# Minibinder edits against Protein IN CHLOROPLAST ATPASE BIOGENESIS

The target is Protein IN CHLOROPLAST ATPASE BIOGENESIS, chloroplastic-like, from Mesangiospermae.

Target sequence: MKVGGGVALGCPRAVAFPGIFFGRSRPAFRCYSSSSSSSPDHVSFIKDVAATQAPEHLNELLKILQVRGEEIISPGAKRGLIPLAIPLSRKGSDSVTALLRWPTAPSGMEMPLVEVRKYGVWLLAKNVDQYIHRVLVEADANSHQERERADELFRISAGAEKKLYEKGDFIASKISCLDTYILKKVGLFPDVLERRVKQHFDNGDNISALVTGEFYTKKEHFPGFARPFVFNAEILLKVGRNVEAKDAARGALKSPWWTLGCEYHEVANIAEWEDEQIEYIKEKVTEEGRQADLKKGKEPAQVALDEAAFLLDLASIDGTWDDCVKRIAECYREAGLRDVANFVVYRD

Starting binder sequence: SEEILEELMELLDEIFDVVMEIFEEEEDERLRDFLRSARNLARRYIRDEARNSDNDEELRRLAQRNMRSFLDEVVLLFEAIRRYRS

Structure prediction before any mutation:
């Protein structure tokens, strides 16, 4: 497909965002060692250690990740990662694809697919099925260029394919832009929305950029994630609305800091805060802070859950995840989540 | 000028009246909040451009072009909301 299937404006060619790939890498379709590894362990790990139900199509996802060039890794390879992660695969030295086992997740965010980074996570999809659907659409849209890879992805996804997407659905939709199809038919994705905003700015369409940025921040779209507010603060800075950018950044810091999509200090600078929020949280995780909340009538289990959340925020600042594992597990035990505590401390 | 600004604001309001008519059956408060926010963002942008512009015809052309693209964007985003409401 010579023109990426999109209208010339508003739908850039996929080559500008090489997350997928265009087969520039000639060896990408060489046989990966099918001896990767511990495939029965992910489903069993989620059931027995993470104490929750594995996504229905997890095994298909693992094969898809492998075909896309990621190395499948043990679900217990948790050293150095945010303790809530269930690792699936590695892409490069600093990037792990994982499921998030989030005990206080907002509704609809119980087990999303994330990319684990040094300072936190990036949301890849709200669930496994959404991610698989998107991969199939992208493979179908690019199948002319990498037909063998697309055929392999569709073969792997046979169990999910008829439920989610059939080959040819993108073309039959008569939607010319792939990102537009994804937003209308697959789901909302942070990277697609942020790319759309950047395209609007590149086209001189500042009104659409601001509106799409505002849409991105609506709480029903990515509940519990701070990233939309961080991006909106960046948008507001770009158009010279510094007071509103400061307010958006301050709002972002009310959500978990491991969901910012960037370093804490980048957001704190926009918020015009020094260390005030860090010092506040440090006080909240002291015995005095705990007793103050109990005296206010907070339930002990909720105090423990809040302490775990504060400890995760502190660890996100420098990416010191291993340092907080033991204390976070104690918090979850105190909250009555013994199975989550056992998951958090688990190591290969 | 003040007359051009008021003219553009009336045009924007007419566009939003059309959008509200297209999606009239929606009693979803999230849609109302989004549409209200989108309208306010568009009005503020046009007001700011009017302050920085000394060419009324260029302002009118710019605003009209952005309003068409903006309408298309609002319709797309509303359709995405409807798709994933369940």

All structures and binding effects described here come from a structure prediction model and are plausible estimates, with no measurement behind them.

## Binder helix 3 near target H200 and K184

The first variant makes two edits in helix 3 of the starting binder, E73H and R83K. E73 lies against target R196, H200 and S208, forming a salt bridge with R196 and hydrogen bonds with H200 and T212. R83 contacts target K184 and K185 and hydrogen-bonds to the K184 backbone. The pair is predicted to destabilize the complex, so the starting design remains the template, the best design so far. H73 keeps the hydrogen bonds but loses the salt bridge, K83 loses the backbone bond, and binder L77 no longer touches target T212. Losing a negative charge beside R196 is a plausible cause, although the edits cannot be separated here.

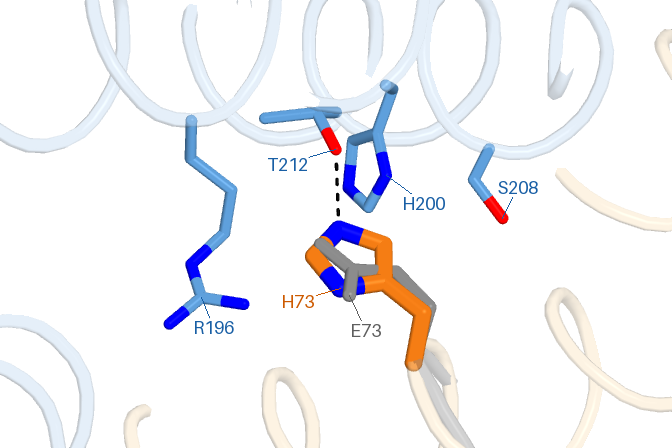
E73H with target R196, H200, S208 and T212, showing the old side chain in gray, the new one in orange and target residues in blue. Each close-up shows one of several predicted models, with close polar atoms joined by dashes; the discussion ignores those that don't recur across predictions.

A80V enlarges a helix 3 alanine that only grazes target L183 and L188. This edit is predicted to stabilize the complex and enters the template. V80 rests against target L183, K184 and F215, while binder N66 gains a hydrogen bond to the target I207 backbone and binder S69 meets target D205. The added methyl groups probably fill nonpolar space that alanine leaves open.

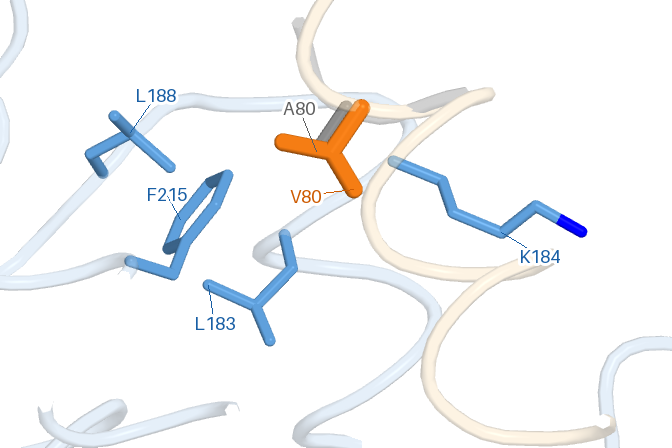
A80V with target L183, K184, L188 and F215.

## Binder helices 2 and 3 near target I207 and V211

L41I and S69L come together. L41, in helix 2, contacts target V211 and E214, while S69, in helix 3, touches target D205 and hydrogen-bonds to S208. The variant is predicted to stabilize the complex greatly, and both edits are carried forward. I41 adds target L210 to its contacts, and L69 stays against D205 without the bonds to S208. Binder R65 and N66 also gain hydrogen bonds to the target G204 backbone. Better nonpolar packing and a closer fit to that loop may both contribute, but neither edit can be credited alone.

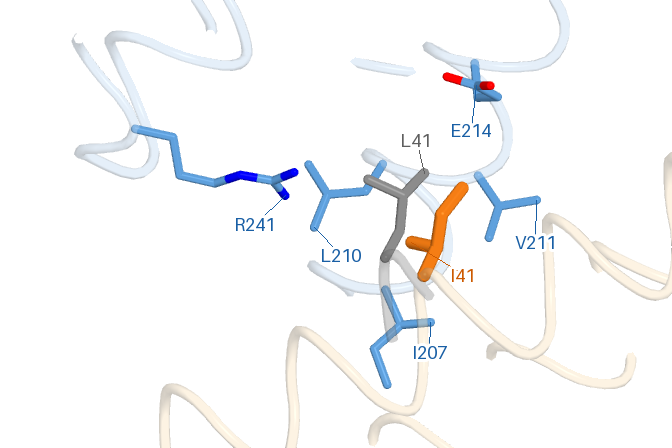
L41I with target I207, L210, V211, E214 and R241.

S37D puts a negative charge in helix 2, where the serine makes only marginal contact with target E214 and K218. Predicted stability is essentially unchanged, and the template keeps S37. D37 forms a salt bridge with K218 but sits close to the negative E214, so attraction and repulsion may cancel.

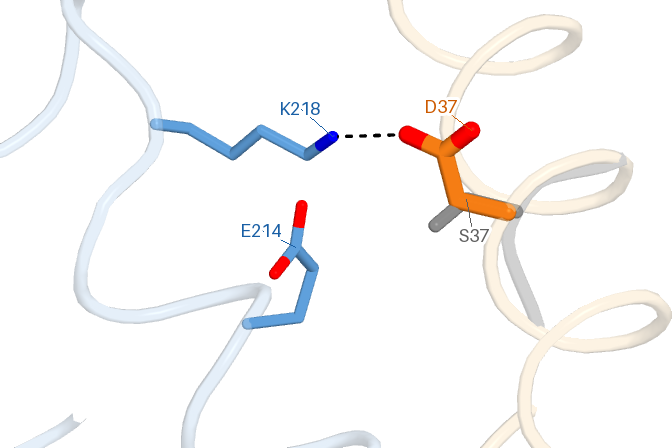
S37D with target E214 and K218.

N66F replaces a helix 3 asparagine that lies against target I207 and hydrogen-bonds to the backbone of G204, N206 and I207. The edit is predicted to destabilize the complex severely and is dropped. F66 still touches I207, but the hydrogen bonds are gone, and binder A42 loses its own contact with I207. New links from binder D33 and S37 to target K218 do not compensate. The small amide probably satisfies backbone polar groups that a phenyl ring can only cover.

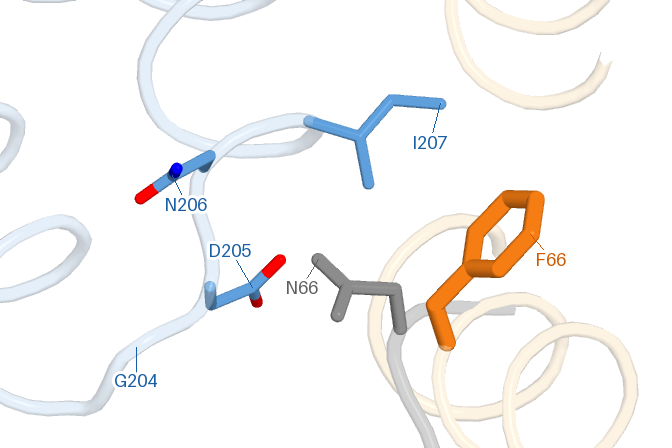
N66F with target G204, D205, N206 and I207.

F70M exchanges a helix 3 ring, which contacts target I207 and V211, for a flexible nonpolar chain. The change is predicted to stabilize the complex, and M70 joins the template. Methionine retains only the I207 contact, so the contacts do not explain the gain. A slimmer side chain may let the surrounding residues settle more easily.

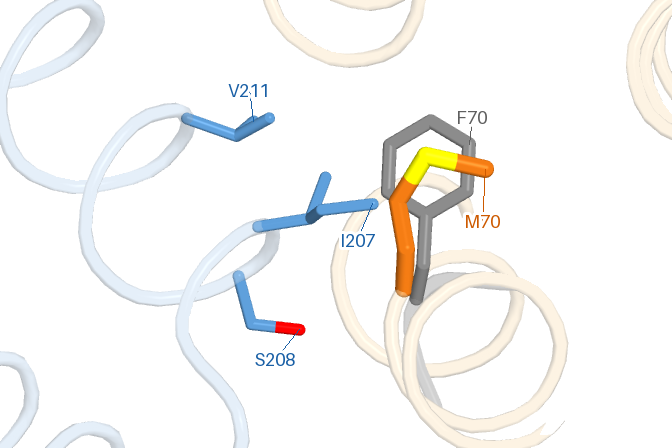
F70M with target I207, S208 and V211.

I41V and E73A shorten side chains in both helices. I41 covers target L210, V211 and E214, and E73 makes the polar links to target R196, H200 and T212. Together the edits are predicted to destabilize the complex greatly, and neither is kept. The model finds no reliable binding arrangement, so new contacts cannot be assigned. Alanine cannot replace the glutamate's salt bridge or hydrogen bonds, and valine offers less packing surface than isoleucine; either loss, or both, could be responsible.

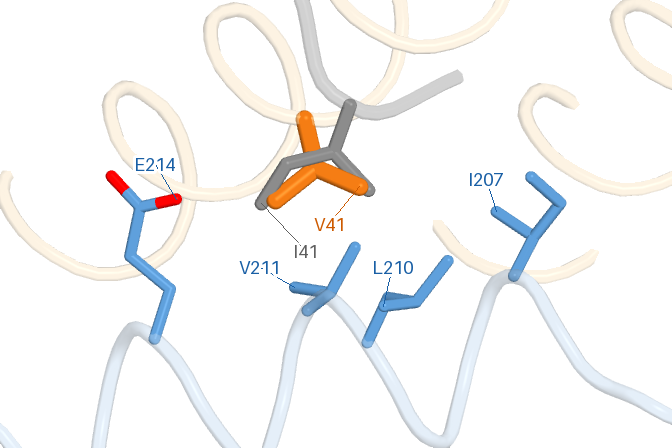
I41V with target I207, L210, V211 and E214.

## Binder helix 2 and the C-terminal part of helix 3

R32D and R83A remove two arginines. R32, in helix 2, has no consistent target contact, whereas R83 bonds to the target K184 backbone and lies against the like-charged K185. The predicted complex is about as stable as before, and the template stands. D32 also lacks a consistent contact, A83 merely brushes K184, and binder Y84 gains contact with target L183. Relief of repulsion from K185 may offset the lost hydrogen bond.

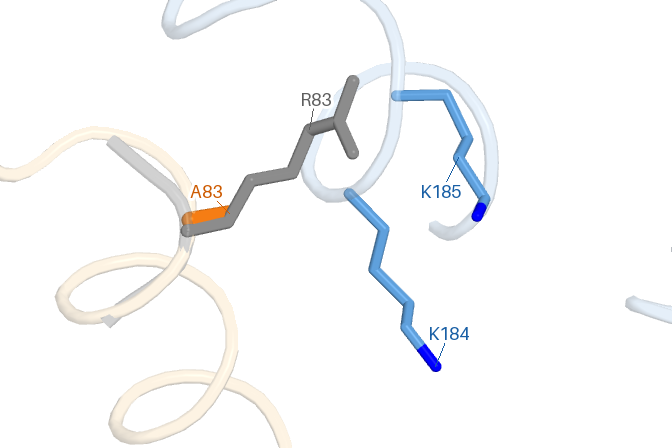
R83A with target K184 and K185.

R44N and L77V affect separate patches. R44, in helix 2, contacts target R241 and forms a salt bridge with E244, and L77, in helix 3, rests on target T212 and F215. This combination is predicted to destabilize the complex and is set aside. N44 makes no lasting target contact, and V77 reaches F215 but not T212. Target F215 also gains binder V80 as a neighbor while losing binder F34. The cost could come from the missing salt bridge, the reduced packing or both.

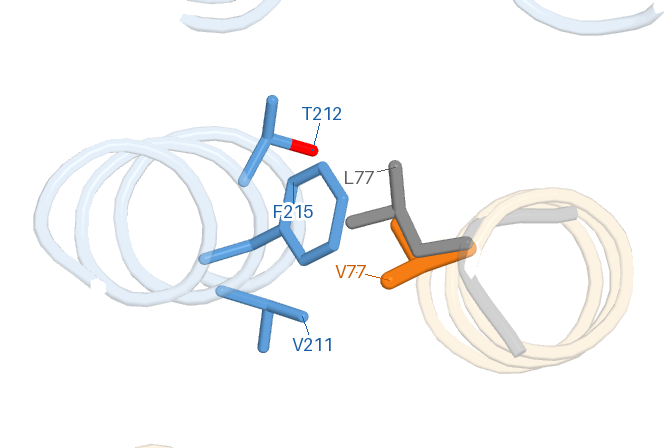
L77V with target V211, T212 and F215.

Y84M alters the end of helix 3, where the tyrosine lies along target V186, G187 and L188 and hydrogen-bonds to the backbone of L183, V186 and G187. The prediction shows no clear change in stability, so Y84 stays. M84 gives up those bonds and contacts target L188 and H221, while binder V80 gains target F215 and binder R83 packs against target K184. The new packing may make up for the lost bonds.

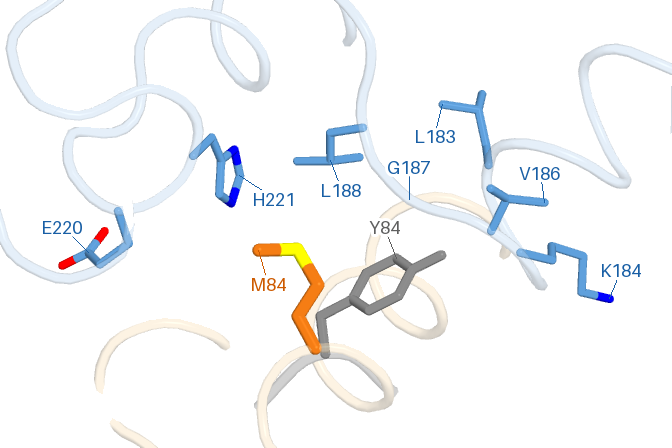
Y84M with target L183, V186, G187, L188 and H221.

R30M removes the charge from a helix 2 residue that touches target E220. The edit is predicted to be neutral and is not adopted. M30 contacts both E220 and H221. The arginine forms no salt bridge with E220, which may be why its charge is dispensable.

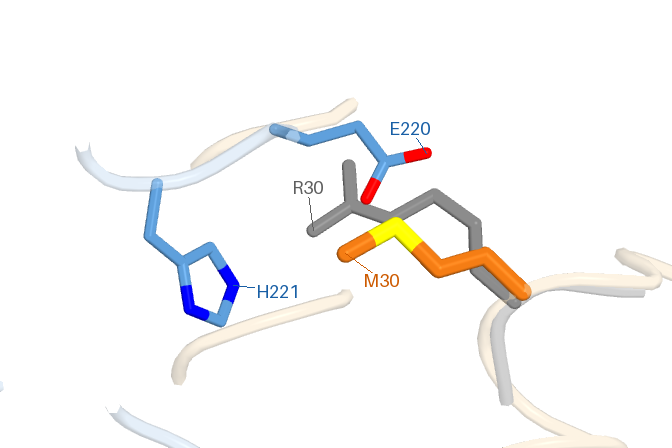
R30M with target E220 and H221.

S37D and R83A are next combined, replacing the serine near target E214 and K218 and the arginine beside target K184 and K185. Predicted stability stays level, and the template is retained. As before, D37 pairs with K218 while lying near E214, and A83 scarcely reaches K184. Since S37D alone is also neutral, R83 appears to contribute little overall. That points, indirectly, to E73H as the costlier edit in the first variant.

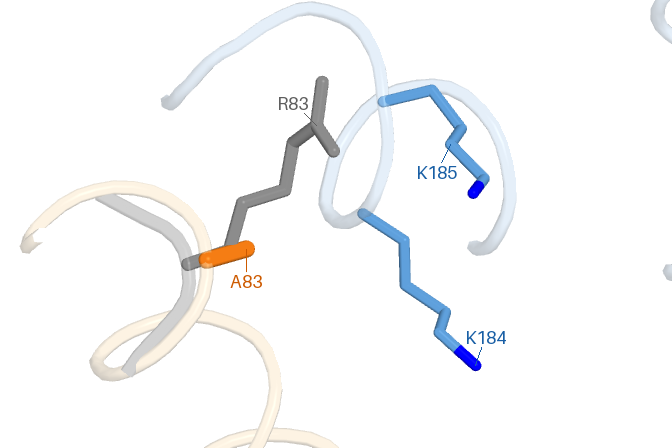
R83A with target K184 and K185.

R30H places a ring at the position that contacts target E220. It is predicted neither to stabilize nor to destabilize the complex appreciably, and R30 remains. H30 makes only glancing contact with E220. Together with the methionine result, this suggests that little depends on the contact.

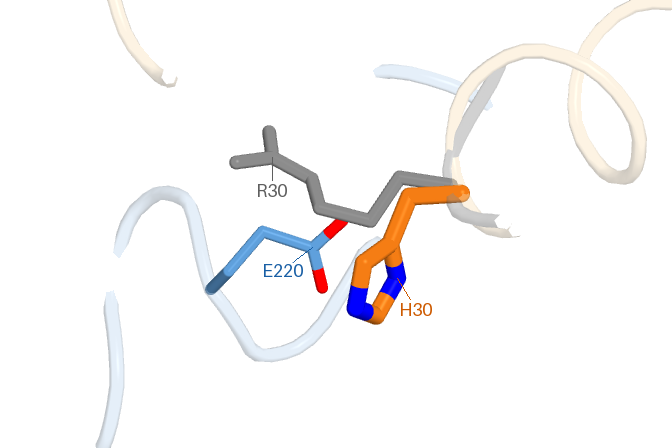
R30H with target E220, with the old binder superimposed on the new pose.

D48L and L77N shift polarity in opposite directions. D48, in helix 2, sits at the fringe of target R241, while L77 contacts target T212 and F215. A large destabilization of the complex is predicted, and both edits are discarded. L48 only skims target V239, and N77 keeps F215 but loses T212, as valine does. Placing a shorter, polar side chain against F215 is a likely cost, although D48L may share responsibility.

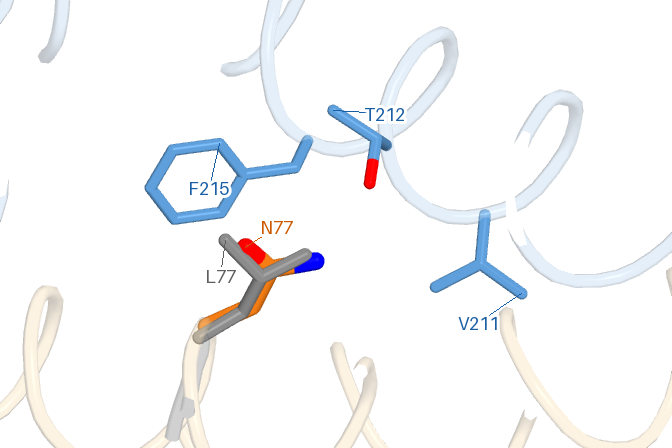
L77N with target V211, T212 and F215.

Y84Q substitutes an amide for the tyrosine that lies along target V186 to L188 and bonds to the backbone there. Its predicted effect on stability is negligible, leaving the template as it is. Q84 hydrogen-bonds to target H221 instead, and binder R65 gains a bond to target N203. Both methionine and glutamine find other partners, which suggests that this end of the helix can be accommodated in several ways.

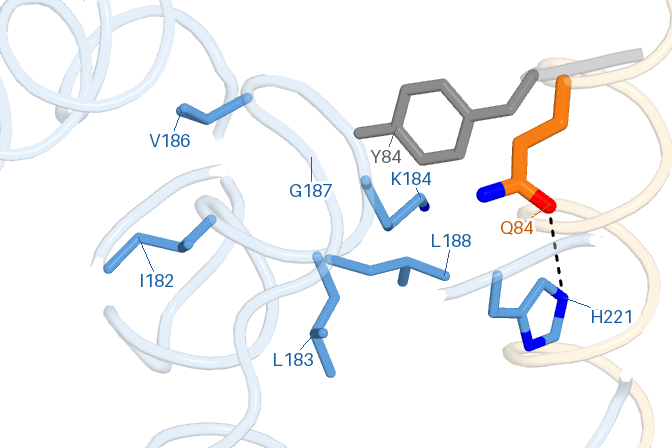
Y84Q with target L183, V186, G187, L188 and H221.

R65E and L76M both fall in helix 3. R65 hydrogen-bonds to the backbone of target N203 and G204, and L76 contacts target T180 and K184. The variant is predicted to be about as stable as the template and does not replace it. E65 has no persistent target contact, while M76 keeps T180 and trades K184 for R196. Both positions appear tolerant, unless opposing effects cancel.

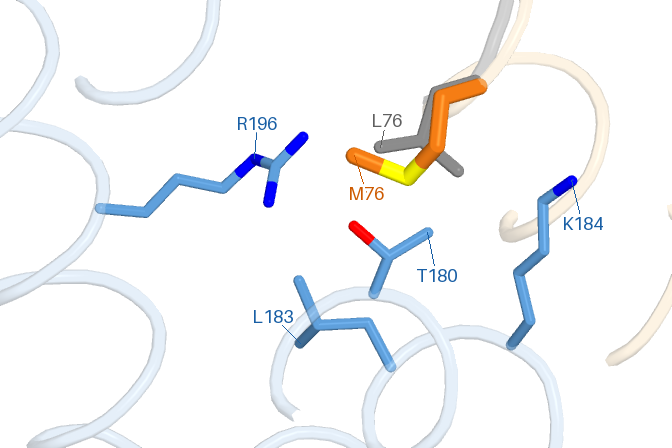
L76M with target T180, L183, K184 and R196.

## The complete interface

The best design carries L41I, S69L, F70M and A80V. Its interface is modelled with confidence, and it is predicted to form a much more stable complex than the starting binder.

Final binder sequence: SEEILEELMELLDEIFDVVMEIFEEEEDERLRDFLRSARNIARRYIRDEARNSDNDEELRRLAQRNMRLMLDEVVLLFEVIRRYRS

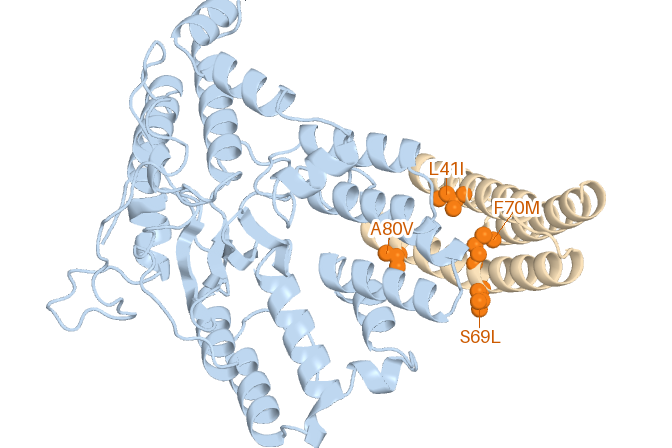
The whole final complex, with the target in pale blue, the binder in pale orange and side chains that differ from the start as orange spheres.

The predictions favor well-fitted nonpolar side chains along target I207, L210, V211 and F215, supplied by binder F34, A38, I41, A42, M70, L77 and I81. Size matters in both directions: valine is preferred to alanine at binder position 80, beside target L183 and K184, but methionine is preferred to phenylalanine at position 70. I41 and L69 are favored as a pair.

Among polar contacts, the clearest preference is for the small amide of binder N66 against the target backbone from G204 to I207, where a bulky aromatic residue should be avoided. The predictions also favor keeping binder E73 by target R196, H200 and T212, binder R44 by target E244, and a full-length leucine at position 77. Removing these charges, or making position 77 shorter or polar, accompanies predicted destabilization, though always alongside a second edit.

Binder positions 30, 32, 37, 65, 76, 83 and 84 accept the substitutions tried on the later templates with little predicted effect. A new salt bridge to target K218 brings no predicted gain when the same acidic residue also lies beside target E214.